Q: The target is a DUF1330 domain-containing protein from Nocardioides.

Target sequence: MPHVDPSAEDLAEFWASAPDEPFVMLNLLRYAADGGRERYAEYLRRAAPYVEQVGARVLYLGQGGPTLVGDEPWDSVMLVWYPSPGAFRRMLEAPGYAEVAELRSAALAAAVLEPTRPTGPSRPA

Starting minibinder: NYNGYTIEEIIRILIEAHKNGEDVEETYIKYLPEVKHNLKEAALFGFQVEIDKGSSEKEVIKELKKFFQ

The predicted pose of the binder on its target:
Amino acid sequence: MPHVDPSAEDLAEFWASAPDEPFVMLNLLRYAADGGRERYAEYLRRAAPYVEQVGARVLYLGQGGPTLVGDEPWDSVMLVWYPSPGAFRRMLEAPGYAEVAELRSAALAAAVLEPTRPTGPSRPA
Amino acid sequence: NYNGYTIEEIIRILIEAHKNGEDVEETYIKYLPEVKHNLKEAALFGFQVEIDKGSSEKEVIKELKKFFQ
């Protein structure tokens, strides 16, 4: 099974070690063949209330390519601002989100989720 | 209803902007209240998916309305 979802172990480590500060999640996305992009649009639609409920913001969603340097082409890049690691956790644990997250899992052939912290002051878009 | 427009009317305006080569993102910002701007990136992604696969106006409206339920 492709590793497009964070493991419980990696999540637990993140929650234990991450500063209680705003952060930006880097999403690098490669869509599954046969309708992955359409399924991801459906995921975004169904996920929107959960993102909003925890105060998160999609800062940027762009379509990749062509790759100018590197061996790993990506279909999309998405940056999502979260007010805190706790906000991200609350989204993942919200009643009903697990079923929505299955749409994300089905949409992707590959993914990177990388929490980042801004070099300068953190601001939502 | 958003500033006197139904969501269906706004989606038709987005479709027309696309057909005319106008900036769809600017059109979204113009017709939707600021509280809906947090949905912009997701909604425009969904809009473009429907356009790229050749969806009819009716299909675009149906799919995009779901973001505003």
């Amino acid at each position: 099974m492709p590793h497009v979802d964070p493991s419980a172990e990696d999540l637990a480590e993140f929650w234990a070690s991450a500063p209680d500060e705003p952060f930006v999640m880097l999403n690098l996305l490669r869509y599954a063949a046969d309708g992955g992009r359409e399924r991801y649009a459906e995921y975004l639609r169904r996920a929107a209330p959960y993102v909003e409920q925890v105060g998160a913001r999609v800062l940027y969603l762009g379509q990749g390519g062509p790759t100018l340097v590197g061996d790993e082409p990506w279909d999309s890049v998405m940056l999502v601002w979260y007010p805190s690691p706790g906000a991200f956790r609350r989204m993942l644990e919200a009643p009903g989100y697990a079923e929505v997250a299955e749409l994300r899992s089905a949409a992707l052939a590959a993914a990177v989720l990388e929490p980042t912290r801004p070099t300068g002051p953190s601001r939502p878009a | 209803n958003y500033n006197g427009y139904t969501i269906e009317e706004i989606i038709r305006i987005l479709i027309e902007a696309h057909k005319n080569g106008e900036d769809v993102e600017e059109t979204y910002i113009k017709y939707l209240p600021e509280v809906k701007h947090n949905l912009k990136e997701a909604a425009l992604f969904g809009f473009q998916v429907e356009i790229d696969k050749g969806s009819s106006e009716k299909e675009v409206i149906k799919e995009l309305k779901k973001f505003f339920q």

A: All structures and binding effects here are computed predictions that have not been checked by experiment.

Q: Binder Glu63, in helix 4, has no steady contact with the target. Is the Glu63→Lys variant predicted to bind worse than the starting design?

A: Yes, far worse. The binder can no longer be placed on the target with confidence, so there are no new contacts to read. Helix 4 lies against target Arg45, and turning a nearby negative charge positive may cause repulsion.

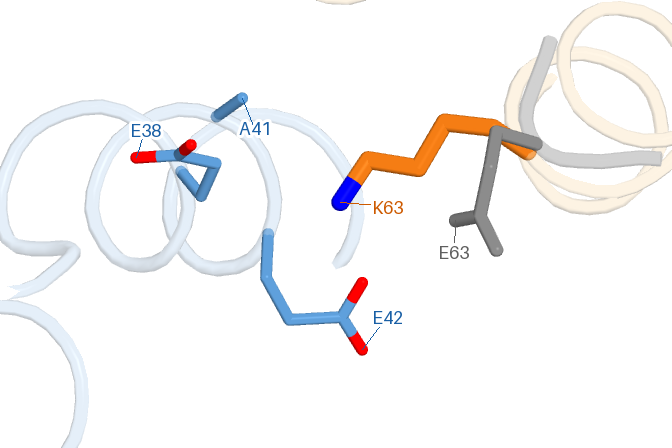
Glu63→Lys is laid onto the earlier pose near target Glu38, Ala41 and Glu42, with the old side chain gray, the new one orange and target residues blue. These views use one predicted model apiece and draw its polar contacts as dashes; the discussion ignores those that don't recur across predictions.

Q: Binder Lys30, in helix 2, also lacks a steady target contact. Say whether Lys30→Glu raises predicted binding.

A: It doesn't; binding is flat. The glutamate finds no partner either, and elsewhere binder Phe45 loses touch with target Gln63. This charge reversal is probably too far from the target to matter.

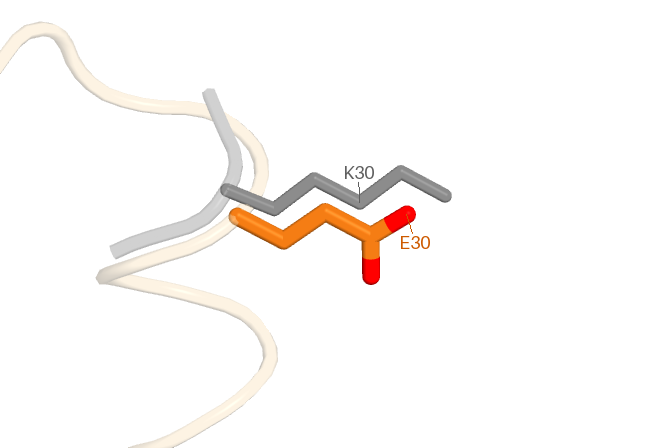
Lys30→Glu is shown with no target residue close enough to draw.

Q: Binder Leu39, in helix 3, only grazes target Ala48. Assess whether Leu39→Phe damages modelled binding.

A: It doesn't; binding is stable. The ring rests against target Ala48, Val51 and Glu52, and among other shifts, binder Asn38 gains a backbone hydrogen bond with target Val58. The added contact brings no clear benefit, so the substitution is not kept.

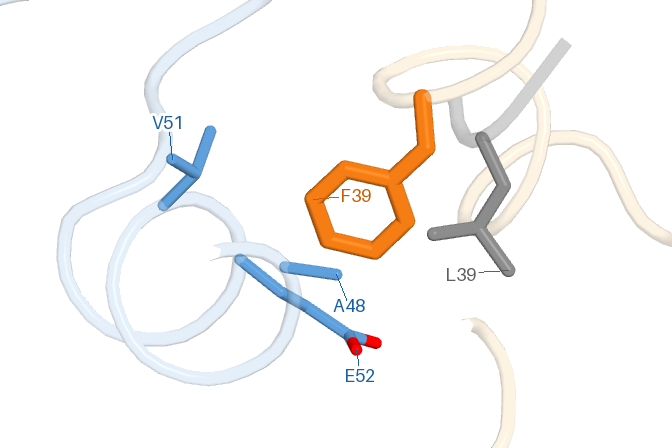
Leu39→Phe is shown beside target Ala48, Val51 and Glu52.

Q: Binder Phe45, in helix 3, sits among target Tyr31, Tyr40, Ala41, Leu44, Leu61 and Gln63. Tell me plainly whether Phe45→Ser helps or harms predicted binding.

A: It harms it greatly, leaving no reliable bound arrangement. A small polar serine probably cannot fill the largely hydrophobic pocket that the ring occupies.

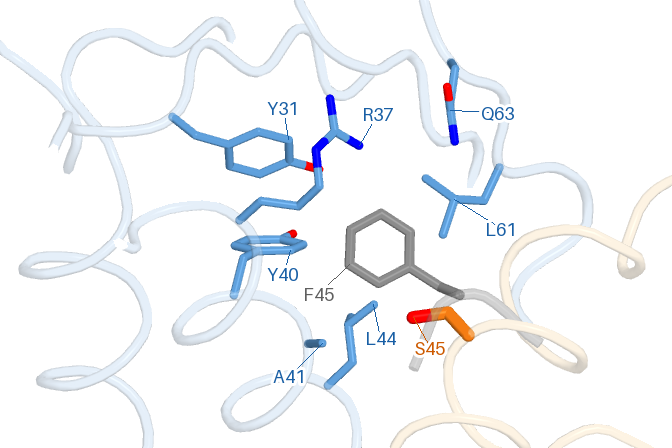
Phe45→Ser is shown among target residues including Tyr31, Tyr40, Leu44 and Leu61.

Q: Is the Phe45→Ala variant, with a methyl group facing that same pocket, expected to bind worse than the starting design?

A: Yes, far worse, again without a trustworthy placement. Alanine is nonpolar, so serine's polarity is unlikely to be the whole problem. Both results point to the loss of the large ring.

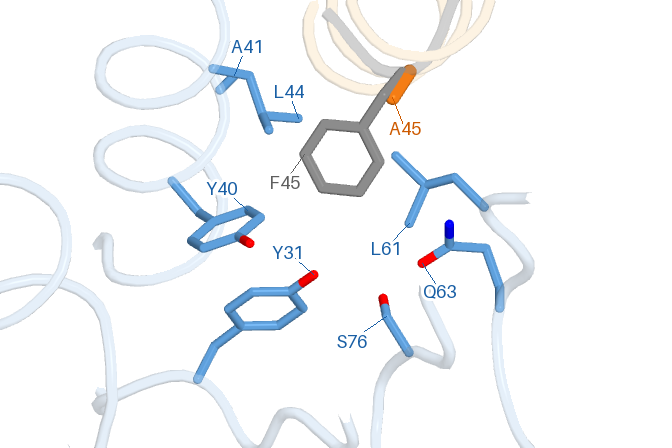
Phe45→Ala is laid onto the earlier pose near target Tyr31, Tyr40, Leu44 and Leu61.

Q: Back at binder Glu63, which has no steady partner, say whether Glu63→Arg raises predicted binding.

A: It doesn't; it lowers it sharply, and the binder's position becomes uncertain. Two different positive side chains now fare alike, which fits repulsion from target Arg45, though losing the glutamate could also unsettle the binder itself.

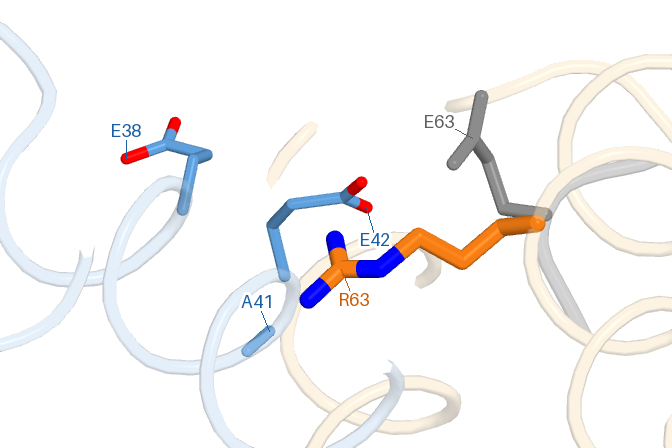
Glu63→Arg is laid onto the earlier pose near target Glu38, Ala41 and Glu42.

Q: Binder Lys66, in helix 4, leans on target Arg45. Assess whether Lys66→Arg damages computed binding.

A: It doesn't; binding holds steady. The arginine keeps that contact and forms a salt bridge with target Glu42, while binder Glu63 gains one with target Arg45. But the new side chain also lies near the positive target Arg45 and Arg46, so attraction and repulsion may cancel. Lysine stays.

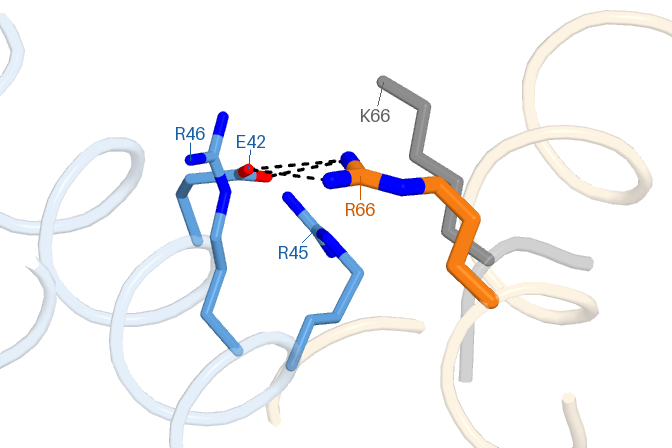
Lys66→Arg is shown with target Glu42, Arg45 and Arg46.

Q: Binder Asn38, in helix 3, lightly brushes target Glu52 and Arg57. Tell me plainly whether Asn38→Leu helps or harms predicted binding.

A: It harms it, and no convincing complex emerges. The faint starting contacts explain little, but leucine is close in size and its side chain cannot hydrogen-bond, which suggests that the polar amide matters.

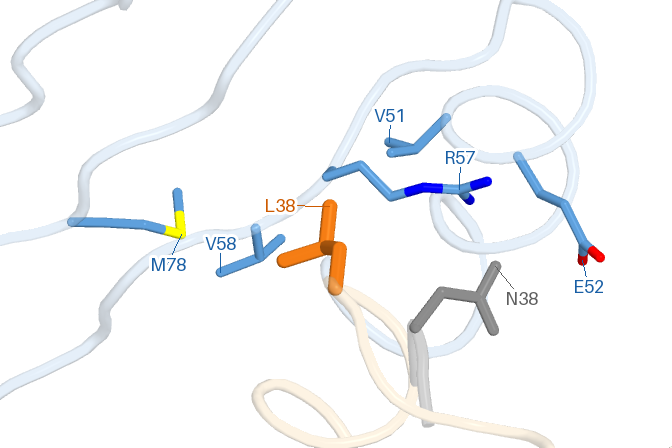
Asn38→Leu is laid onto the earlier pose near target Val51, Glu52, Arg57 and Val58.

Q: Binder His18, in helix 1, makes no lasting contact with the target. Is the His18→Gln variant predicted to bind worse than the current lead, still the starting design?

A: No, it's far better, and it becomes the current lead. Gln18 has no steady target contact either. Elsewhere, binder Lys36 now meets target Glu52, binder His37 lies against target Arg57 and hydrogen-bonds to it, and binder Phe45 loses target Gln63. The effect looks indirect: glutamine may change how the helices settle, presenting the start of helix 3 more favorably.

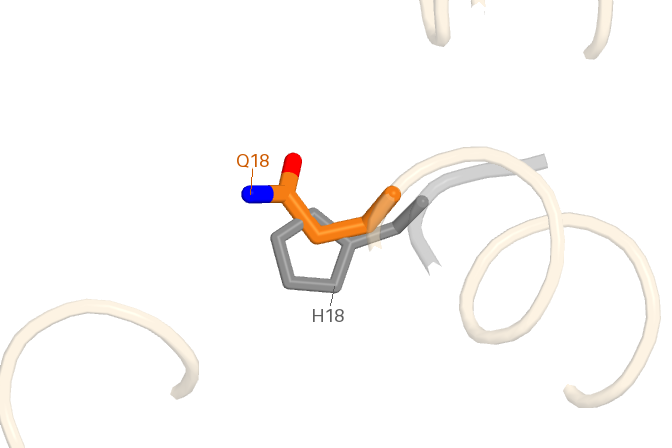
His18→Gln is shown with no target residue within drawing range.

Q: Binder Tyr28, in helix 2, has no steady target contact. With Gln18 in place, say whether Tyr28→Phe raises predicted binding.

A: It does, and the current lead now carries His18→Gln/Tyr28→Phe. The phenylalanine gains no target partner, so contacts don't explain the improvement. Removing the hydroxyl might suit the binder's internal packing.

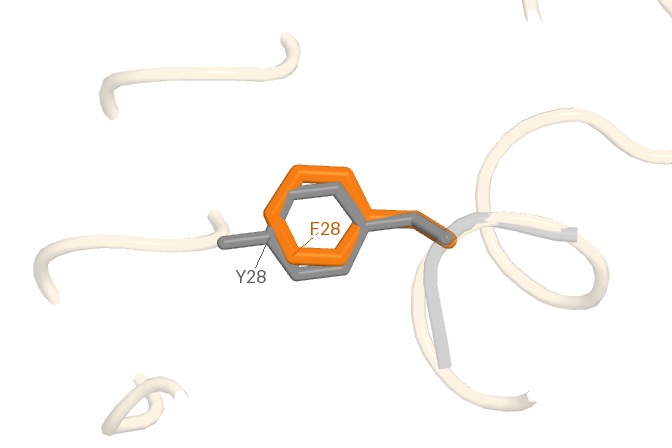
Tyr28→Phe is shown with no target residue near enough to include.

Q: Binder Phe67, in helix 4, rests on target Arg45. Assess whether Phe67→Trp damages modelled binding.

A: It does; binding suffers. Tryptophan still rests on that arginine, so the contacts give no clear cause. Either ring can pair with an arginine, but the larger one may fit less comfortably here.

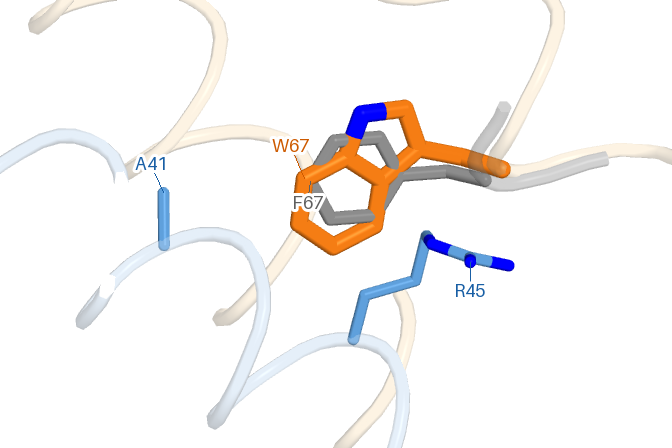
Phe67→Trp is shown beside target Ala41 and Arg45.

Q: In the current lead, binder Phe45 touches target Arg37, Tyr40, Ala41, Leu44 and Leu61. Tell me plainly whether Phe45→Val helps or harms expected binding.

A: It harms it. Valine keeps target Ala41, Leu44 and Leu61 but no longer reaches Arg37 or Tyr40. Gains elsewhere, including a salt bridge from binder Asp52 to target Arg37, don't compensate. A short branched side chain seems to fill only part of the pocket.

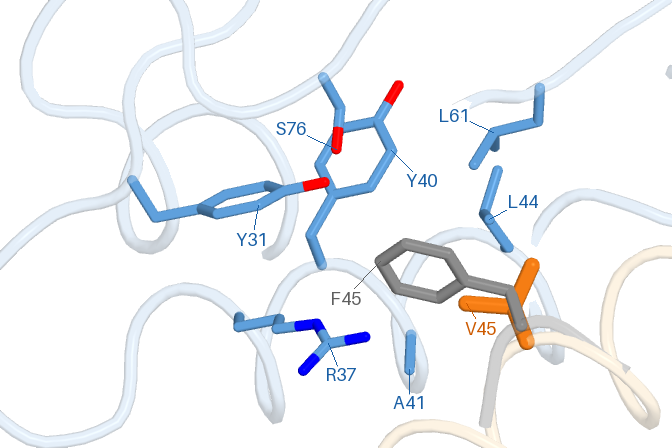
Phe45→Val is shown among target residues including Arg37, Tyr40, Ala41, Leu44 and Leu61.

Q: Isoleucine offers that pocket one more carbon than valine. Is the Phe45→Ile variant predicted to bind worse than the current lead?

A: Yes, far worse. Isoleucine reaches only target Leu44 and Leu61, although binder Asp52 makes the same salt bridge. Hydrophobicity alone appears insufficient, and since isoleucine suffers more than the smaller valine, shape probably counts as well as size.

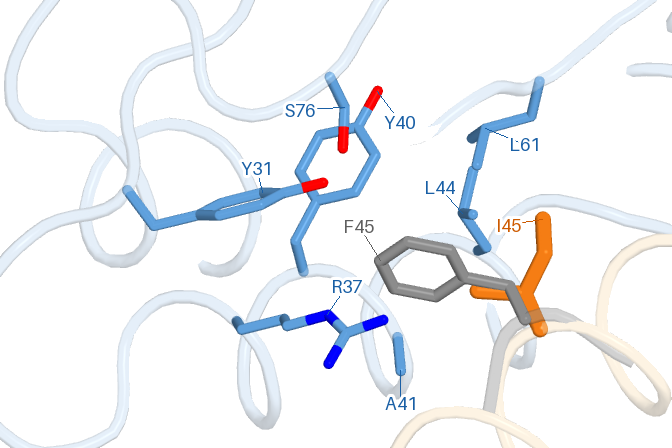
Phe45→Ile is shown among target residues including Tyr40, Ala41, Leu44 and Leu61.

Q: Binder Lys36, in the loop before helix 3, lies against target Glu52. Say whether Lys36→Tyr raises computed binding.

A: It doesn't; it lowers it greatly. Tyrosine holds no steady target contact, and neighboring binder His37 loses its grip on target Arg57 and Val58. New contacts farther along the helix, with target Tyr60 and Tyr31, don't make up for this. A flexible positive lysine plausibly suits the acidic target Glu52 and helps position its neighbor.

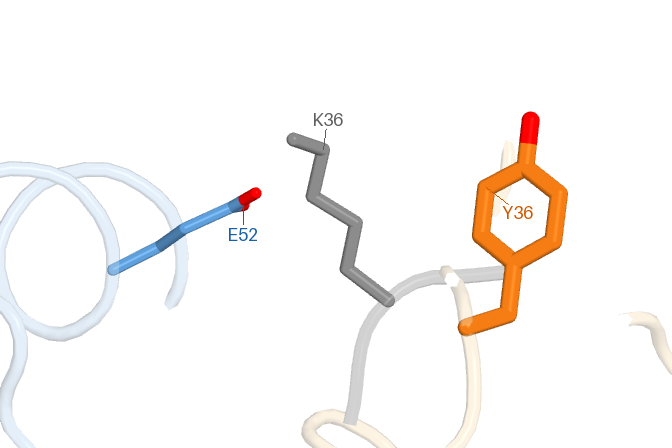
Lys36→Tyr is shown beside target Glu52.

Q: Binder Glu41, in helix 3, touches target Val58. Assess whether Glu41→Gln damages predicted binding.

A: It doesn't; binding is stable, and the current lead stays as it is. Glutamine keeps the contact, though the backbone of binder Asn38 loses a hydrogen bond to target Glu52. The two side chains have similar shapes, and the negative charge appears dispensable.

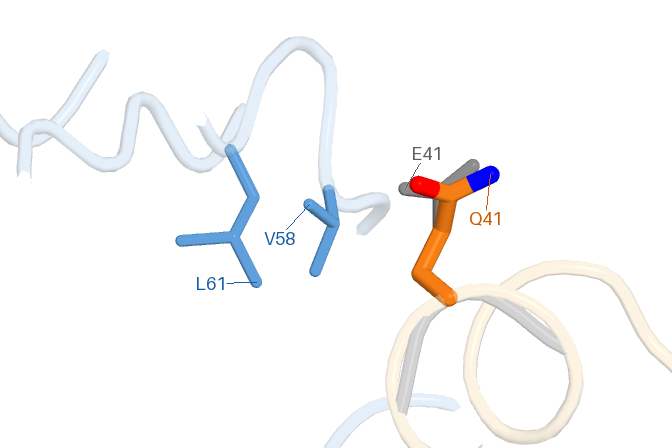
Glu41→Gln is shown with target Val58 and Leu61.

Q: Binder His37, in helix 3, lies against target Arg57 and hydrogen-bonds both to it and to the backbone of target Val58. Tell me plainly whether His37→Ile helps or harms modelled binding.

A: It harms it. Isoleucine only skims those residues, and binder Asn38 loses its backbone hydrogen bond to target Glu52, though binder Phe45 picks up target Tyr31. The likely cause is that a hydrocarbon side chain cannot replace histidine's hydrogen bonds.

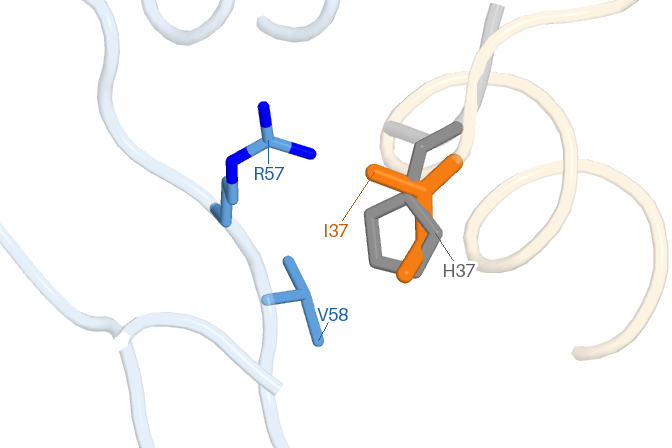
His37→Ile is shown beside target Arg57 and Val58.

Q: In the current lead, binder Asn38 touches target Val51, hydrogen-bonds to target Glu52 through both backbone and side chain, and bonds to the backbone of target Ala56 and Val58. Is the Asn38→Ile variant expected to bind worse?

A: Yes, far worse. Isoleucine nestles against target Ala48, Val51, Glu52 and Val58, but those hydrogen bonds vanish, as does the one from binder His37 to target Arg57. Together with the leucine result, this suggests that nonpolar contact cannot stand in for an amide that both donates and accepts hydrogen bonds.

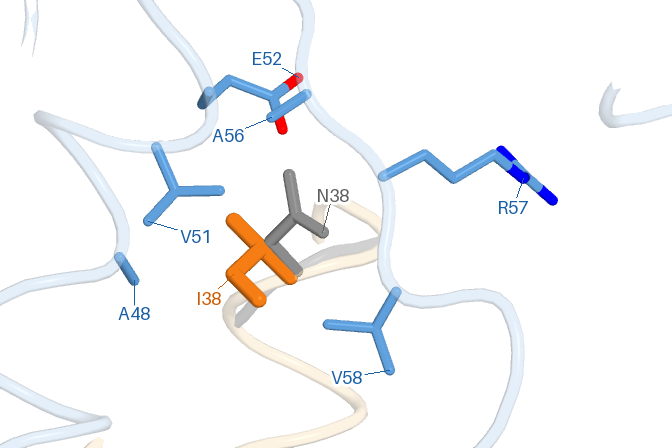
Asn38→Ile is shown with target Ala48, Val51, Glu52, Ala56, Arg57 and Val58.

Q: Returning to binder Glu41 and its contact with target Val58, say whether Glu41→Phe raises predicted binding.

A: It doesn't; binding is flat, and glutamate stays. The ring spreads across target Val58, Tyr60 and Leu61, and binder Phe45 gains target Tyr31. This position seems to tolerate quite different side chains without rewarding extra contact.

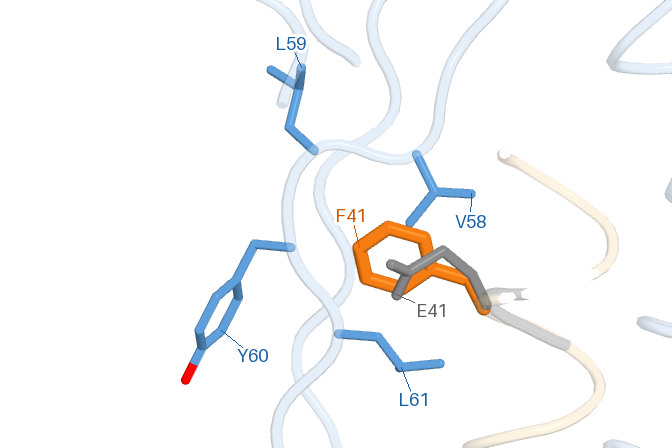
Glu41→Phe is shown with target Val58, Leu59, Tyr60 and Leu61.

Q: Which design comes out best overall?

A: The His18→Gln/Tyr28→Phe variant, which is predicted to bind far better than the starting design and has a confidently modelled interface.

Its sequence: NYNGYTIEEIIRILIEAQKNGEDVEETFIKYLPEVKHNLKEAALFGFQVEIDKGSSEKEVIKELKKFFQ

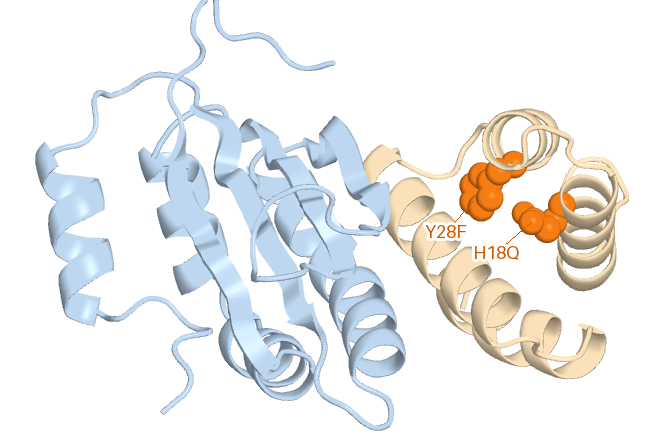
The whole final complex is shown with the target pale blue, the binder pale orange and the His18→Gln/Tyr28→Phe side chains as orange spheres.

Q: What does this target want from a binder?

A: The predictions favor an interface carried by binder helix 3, with a hydrophobic anchor and a polar patch. The anchor is binder Phe45, set among target Arg37, Tyr40, Ala41, Leu44 and Leu61, where the aromatic ring outperforms every smaller replacement tried. The patch calls for binder Lys36 beside target Glu52, and for the hydrogen-bonding binder His37 and Asn38 facing target Glu52, Arg57 and the backbone of Ala56 and Val58.

Around these, binder Leu39, Ala42 and Val49 add nonpolar contact, and binder Lys53 forms a salt bridge with target Glu38, though the last three positions are never varied. Binder helix 4 covers target Arg45, accepting lysine or arginine at 66 and preferring phenylalanine to tryptophan at 67. Away from the interface, the predictions favor binder Gln18 and Phe28, perhaps through their effect on the fold.

They argue against shrinking the anchor, putting aliphatic side chains at binder positions 37 or 38, placing tyrosine at 36, or making 63 positive. Aromatic rings at binder positions 39 and 41 are tolerated, but their extra contacts bring no predicted gain in binding.